# Side-chain requirements of a minibinder for ferrous iron transport protein A

The chosen site on bacterial ferrous iron transport protein A posed a mixed chemical problem. It combined an accessible β-strand, whose backbone offered hydrogen bonds, with nonpolar side chains and several positively charged arginines. An 80-residue minibinder had to accommodate all of these on one face. All structures and binding changes described here came from computational modelling, and none was measured.

Target sequence: MEFGANSPKPLTTFRSGDEIEIVRIPGCGMRKRLADLGITAGACIKVLRSDFSGPVLILVKCVRLAIGRGIASKIICRETSECQLQQQKDENCPA

Starting binder sequence: GPKEALRELLSEHRYLVPAIDSVGNFEEAVEALKENKIEGIILAVNEKTKTATFIADDKSVTMPFSEAREIAKEFKKANQ

Predicted starting complex, target first:
């Protein structure tokens, strides 16, 4: 991470080994689908691989995920040294 | 049910068949996907429960590795 410690940015901008937390998940359906996997705002994520092409690989809890770059580019995250829950807020899906 | 949902997903995304055949080996499954754009797809693998989850658009399907592989074999046999 070069700069902008508190600036949220797309999941695709992080690199292998980064420990991050989710700030926002786009769209109502996607948020619900990811929540079923334990992936919500504040979730602690370790980036396993993030190449310029192909899926972004992450680890959340005990689940390894390969996320298509189109989706990953819309998931907003930030670095975290503590992997603690952040408040879930703002763009919740109206369900 | 979940099997029918996966069949529908594979009908739209046949390139997923090789990855599903390899879900017990996450790295191999991911390598099978690298040559295809999977911009709207998520594959999640839980090795403790031996289950895989496939998310595309407004669909989500979870099932054991063995069931997913059986369905992948169906698509291989369909020769298309």
């Amino acid at each position: 991470m070069e700069f902008g410690a508190n600036s949220p940015k797309p999941l695709t901008t992080f690199r292998s080994g980064d420990e991050i937390e989710i700030v926002r998940i786009p769209g109502c359906g996607m948020r619900k689908r990811l929540a079923d996997l334990g992936i919500t705002a504040g979730a602690c994520i370790k980036v396993l691989r993030s190449d310029f092409s192909g899926p972004v690989l992450i680890l959340v809890k005990c689940v390894r995920l390969a996320i298509g770059r189109g989706i990953a580019s819309k998931i907003i995250c930030r670095e975290t040294s503590e992997c603690q829950l952040q408040q879930q807020k703002d763009e919740n899906c109206p369900a | 049910g979940p099997k029918e949902a996966l069949r529908e997903l594979l009908s739209e995304h046949r390139y997923l068949v090789p990855a599903i055949d390899s879900v017990g080996n996450f790295e191999e499954a991911v390598e099978a996907l690298k040559e295809n754009k999977i911009e709207g797809i998520i594959l999640a693998v839980n090795e403790k429960t031996k289950t895989a989850t496939f998310i595309a658009d407004d669909k989500s399907v979870t099932m054991p590795f063995s069931e997913a592989r059986e369905i992948a074999k169906e698509f291989k046999k369909a020769n298309q």

In the starting model, binder Ile41, Leu43 and Val45 formed backbone hydrogen bonds with target Gly68, Ala66 and Arg64, respectively. On one side of this pairing, the binder's third helix lay against target Leu57. On the other, its sheet met target Met30, Arg33, Leu34 and Leu37. Each variant was built on and compared with the reference, the best design up to that point, and its substitutions were carried forward only if it became the new reference.

## The binder sheet and the target helices

The first variant, I42M, was predicted to hurt binding. Ile42, in the binder's first strand, had packed against target Leu34, Ile67 and Ile71. Methionine no longer reached Ile71, and binder Ile38 lost its packing against target Pro55 and Gly68. A flexible, unbranched side chain may have seated this segment less well.

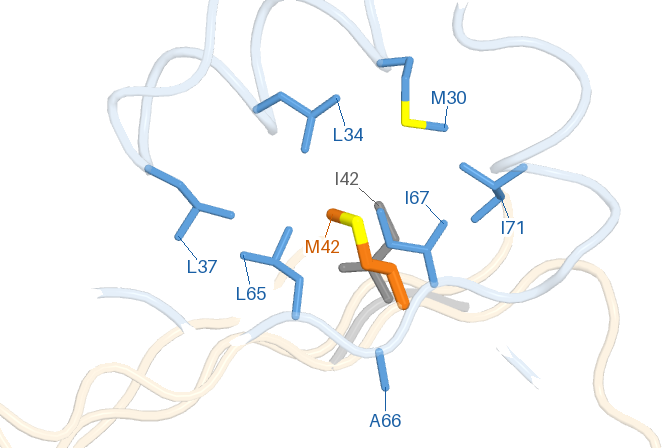
I42M near target Leu34, Ile67 and Ile71, with the old side chain in gray, the new one in orange and target residues in blue. Each close-up shows one of several predicted models, with close polar atoms joined by dashes; a bond that most other predictions lack is treated as absent in the text.

With I42V, the binder was expected to bind more tightly, and this variant became the reference. Valine retained the packing against target Leu34, Ile67 and Ile71, so the contacts alone did not explain the gain. It plausibly preserved isoleucine's β-branching, which suits strands, while fitting the space more easily.

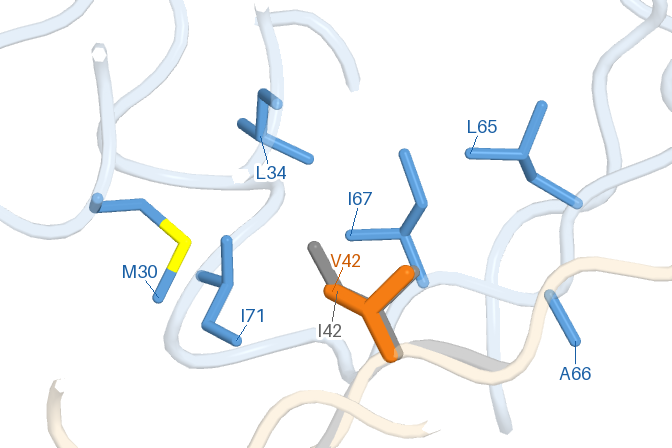
I42V among target Leu34, Leu65, Ile67 and Ile71.

In the case of K59R, predicted binding stayed about where it was. Lysine and arginine at this position in the binder's third strand both only grazed target Arg33, and the positive charge was conserved.

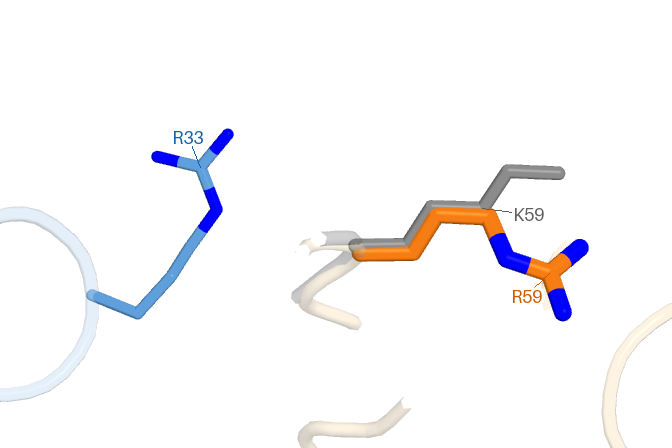
K59R with target Arg33.

When the binder took on A44T, I55W and D58W together, its predicted engagement was severely impaired, and no reliable bound arrangement emerged. In the reference, Ala44 of the first strand had packed against target Leu37 and Leu65, and Ile55 of the second against target Met30 and Arg33. Loop residue Asp58 had lightly touched target Gly29, Met30 and Arg33. The added bulk may have crowded the interface, but no single substitution could be blamed.

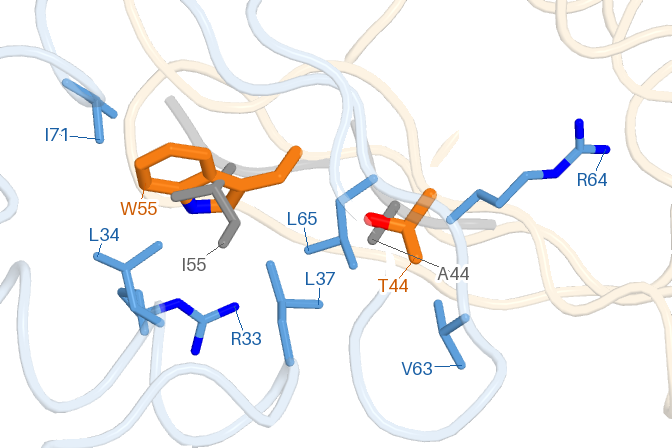
A44T and I55W near target Arg33, Leu34, Leu37 and Leu65.

There was reason to expect that G40N, L43I and S60T together made binding neither stronger nor weaker. In the binder loop, Asn40 packed against target Ile71, which glycine had only brushed. Ile43 kept the backbone hydrogen bond to target Ala66, while Thr60 in the third strand drew back from target Arg33, where serine had packed. Binder Glu39 gained a hydrogen bond to the backbone of target Gly70, and binder Lys48 packed against target Asn92. Gains and losses may have offset each other.

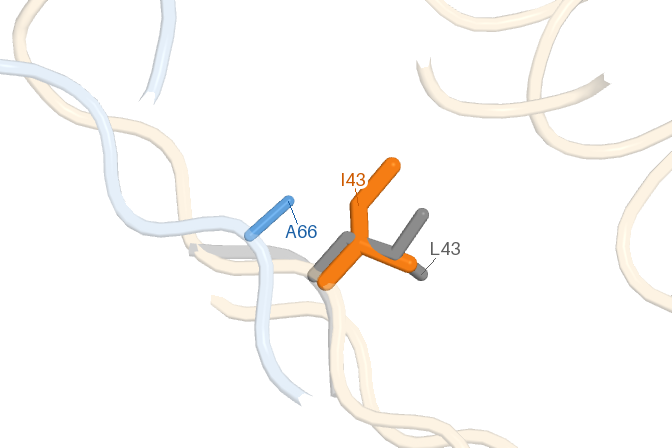
L43I with target Ala66.

For predicted binding, T53V was harmful. Valine in the binder's second strand still packed against target Leu37, as threonine had, but binder Ser60 lost its packing against target Arg33. Because the two side chains are similar in shape, the threonine hydroxyl may have helped to position the sheet or suited a partly exposed site.

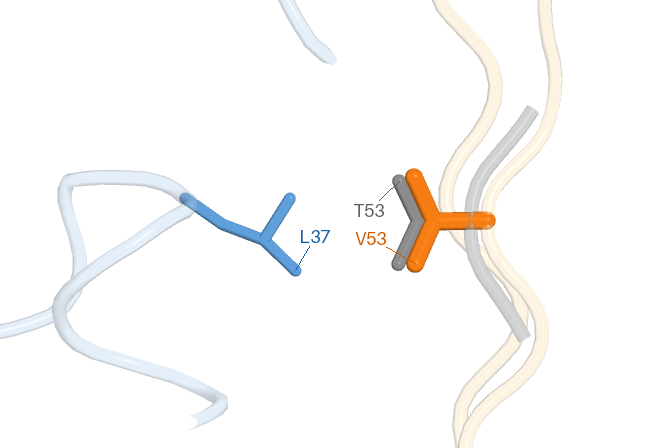
T53V with target Leu37.

## The third helix and the paired strand

The next variant, F26K, was predicted to hurt binding severely. Phe26, in the binder's third helix, had packed against target Leu57, Arg64, Leu65 and Ala66. Of these, lysine touched only Arg64, bringing two positive charges together. The outcome was consistent with the loss of a broad nonpolar contact, compounded by repulsion.

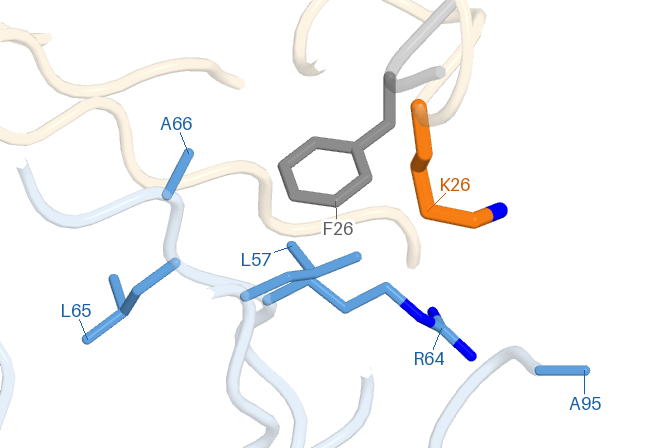
F26K near target Leu57, Arg64, Leu65 and Ala66.

With V30F, L43D and V45F combined, the binder was expected to bind far less tightly, and the complex could not be modelled with confidence. Binder Val30 had packed against target Leu57 from the third helix, while Leu43 and Val45 had paired with the backbone of target Ala66 and Arg64. Two large rings and a carboxylate could have disturbed the packing that supported this strand, although their effects were not separated.

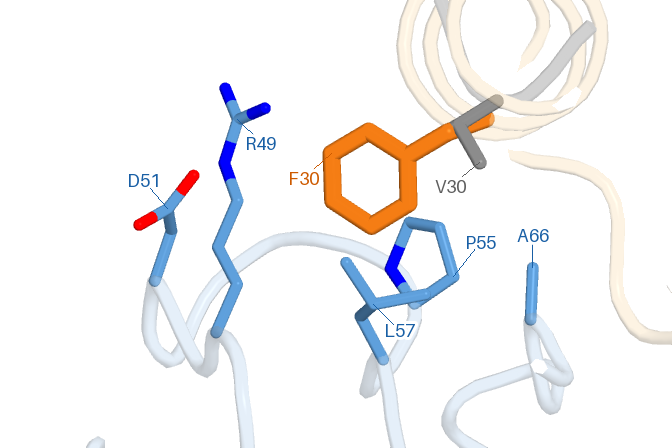
V30F near target Pro55, Leu57 and Ala66.

## The loop leading into the first strand

As for G40N alone, predicted binding improved, and the variant became the reference. Asparagine made only light contact with target Gly70 and Ile71, and binder Val42 ceased to pack against target Ile71. However, binder Glu39 again gained a hydrogen bond to the backbone of target Gly70. Replacing the flexible glycine may have steadied the loop in a shape that allowed this bond. The result also suggested that L43I, S60T or both had masked a benefit in the earlier combination.

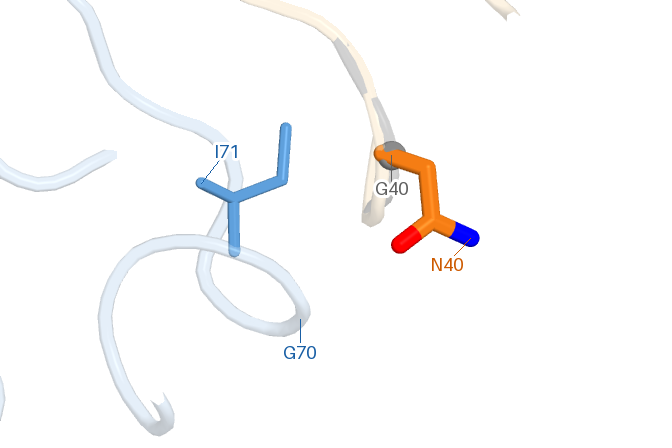
G40N with target Gly70 and Ile71.

Once the binder acquired I38V, V42K and L43Y, its predicted engagement was greatly impaired, leaving no dependable model of the complex. Binder Ile38 had lightly touched target Pro55, Gly68 and Arg69, Val42 had packed against target Ile67, and Leu43 had paired with target Ala66. A charged lysine facing a nonpolar surface was a plausible cause, but the other substitutions could also have contributed.

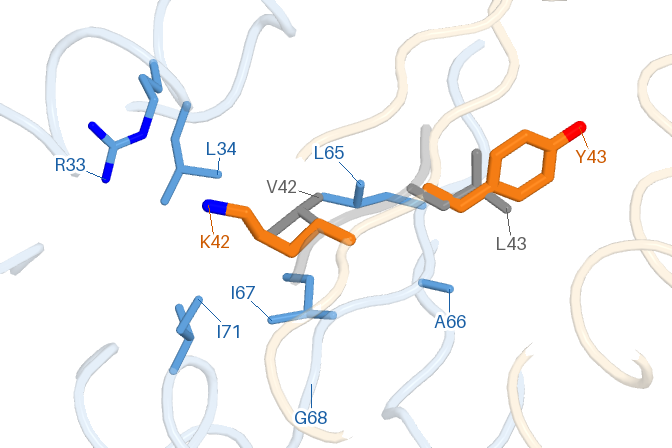
V42K and L43Y near target Leu34, Ala66, Ile67 and Ile71.

The models gave reason to expect that I41V left binding strength essentially unchanged. This loop residue bonded to target Gly68 through its backbone, and valine did so as isoleucine had. Binder Val42 regained its packing against target Ile71, without a clear overall benefit.

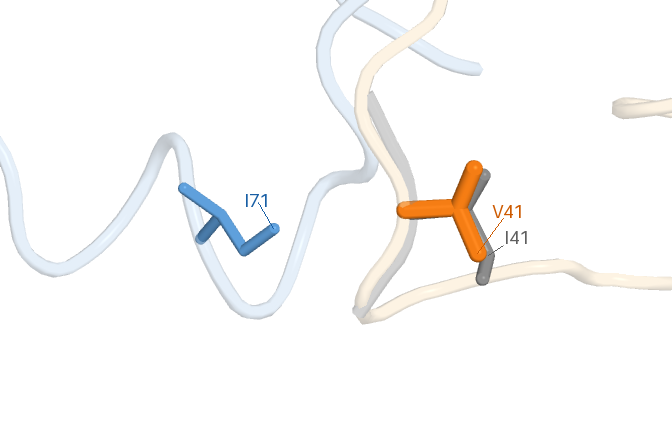
I41V with target Ile71.

## The helical face and the flanking loops

For predicted binding, the combination of E4A, V30A and L33I was beneficial, and it became the reference. Position 4, in the binder's first helix, had no persistent target contact before or after. In the third helix, Ala30 still packed against target Leu57, and Ile33 packed against target Pro55, whereas leucine had only grazed target Ala66. Binder Lys34 gained packing against target Gly54 and binder Val42 against target Ile71, while binder Asn46 lost its packing against target Val63. The smaller residue at position 30 may have let the helix settle closer, but credit belonged to the set as a whole.

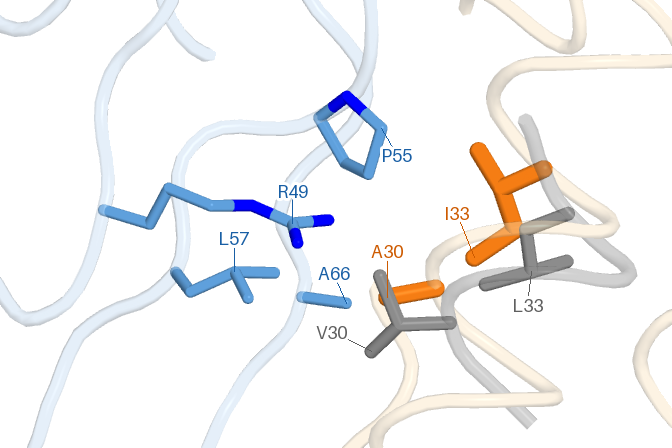
V30A and L33I near target Pro55, Leu57 and Ala66.

A further variant, K48R, was predicted to make little difference to binding. Lysine in this binder loop had brushed target Asn92, and arginine instead brushed target Cys62 and Pro94. One marginal contact apparently served as well as another.

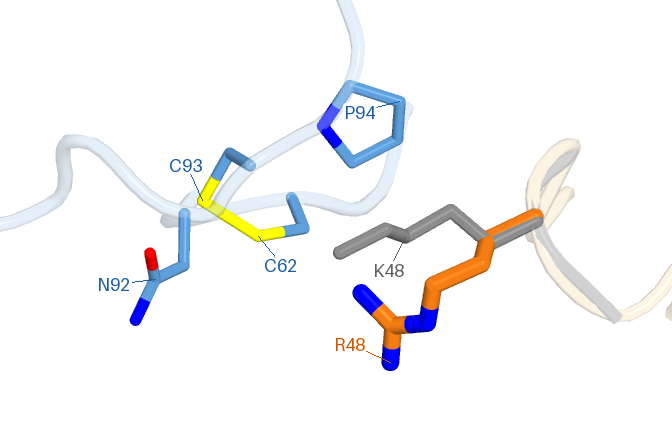
K48R near target Cys62, Asn92 and Pro94.

With E39D, the binder was expected to bind about as tightly. The shorter aspartate lost the additional hydrogen bond to the backbone of target Gly70, but the backbone-to-backbone bonds with target Gly70 and Ile71 remained. The additional bond therefore seemed dispensable, and was probably not the whole explanation for the gain from G40N.

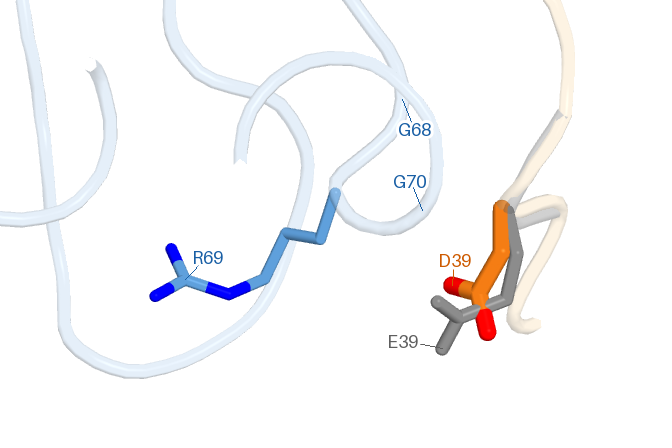
E39D near target Gly68, Arg69 and Gly70.

When it came to A30I, I33L and N40K together, predicted binding became much worse. Binder Ile30 packed against target Ala66 as well as Leu57, but Leu33 gave up the packing against target Pro55 and made no lasting contact. Lys40 only grazed target Ile71 and no longer touched Gly70. The larger residue at position 30 may have displaced the helix, though the loop substitution could also have been responsible.

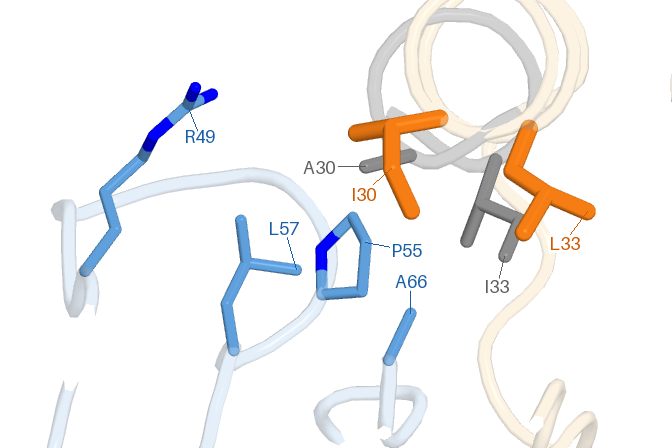
A30I and I33L near target Pro55, Leu57 and Ala66.

When the binder took on I41K, its engagement was predicted to be impaired. The backbone hydrogen bond to target Gly68 survived, and binder Asn46 regained packing against target Val63, but binder Val42 lost its packing against target Ile71. Since valine had been tolerated here, a branched nonpolar side chain may have supported the loop better than a long, charged one.

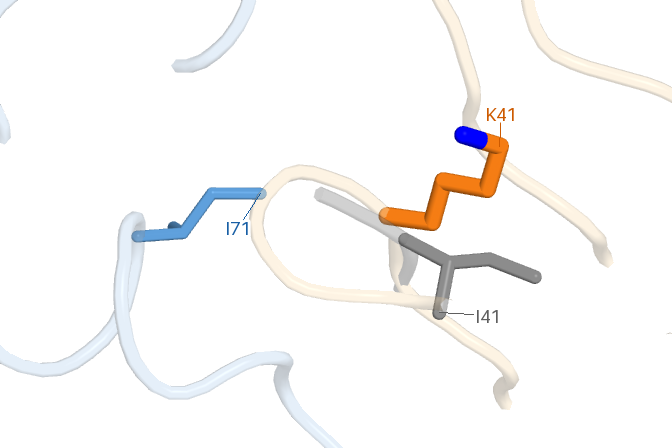
I41K with target Ile71.

There was reason to expect that E31A neither strengthened nor weakened binding. Neither glutamate nor alanine at this position in the third helix contacted the target consistently. Binder Glu27 gained a salt bridge with target Arg49, which brought no evident advantage.

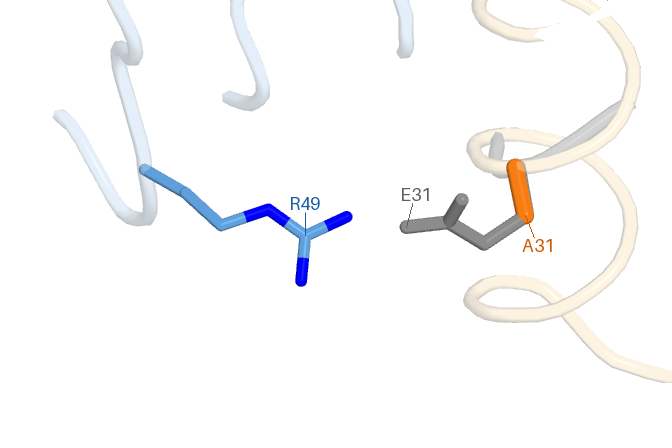
E31A with target Arg49.

## The resulting design and the preferences of the site

The best design carried I42V, G40N, E4A, V30A and L33I. It was predicted to bind far better than the starting design, and its interface was modelled with confidence.

Final binder sequence: GPKAALRELLSEHRYLVPAIDSVGNFEEAAEAIKENKIENIVLAVNEKTKTATFIADDKSVTMPFSEAREIAKEFKKANQ

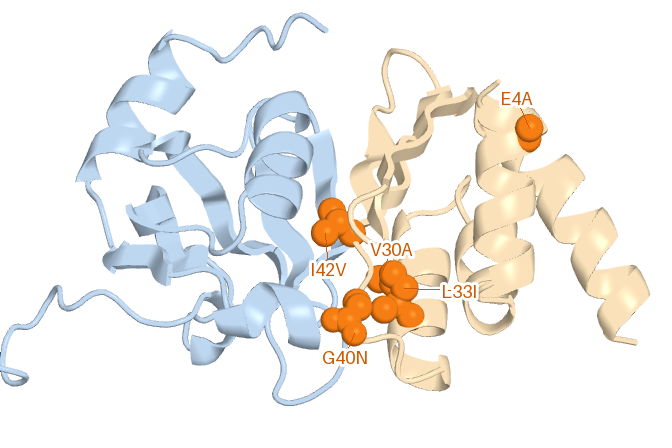
The final complex, with the target in pale blue, the binder in pale orange and side chains that differ from the start as orange spheres.

The predictions favored an interface built on backbone hydrogen bonds from binder positions 39, 41, 43 and 45 to the target segment between Arg64 and Ile71. Along this stretch, they preferred asparagine to glycine at 40, isoleucine or valine at 41, and a compact valine at 42 facing target Ile67 and Ile71. Binder Ala44 and Thr53 packed against target Leu37, with threonine preferred to valine at 53, and binder Ile55 covered target Met30 and Arg33.

On the third helix, the models favored keeping the aromatic Phe26 against target Leu57 and the paired strand. They also favored Ala30 with Ile33 against target Leu57 and Pro55, although these were tested only in combination. Binder Glu27 and Glu47 supplied salt bridges to target Arg64.

The predictions argued against lysine at binder positions 26 and 41, methionine at 42, and combinations that brought bulky or charged side chains into the closely packed center. Conservative substitutions at 39, 48 and 59, and alanine at 31, were tolerated without predicted gain.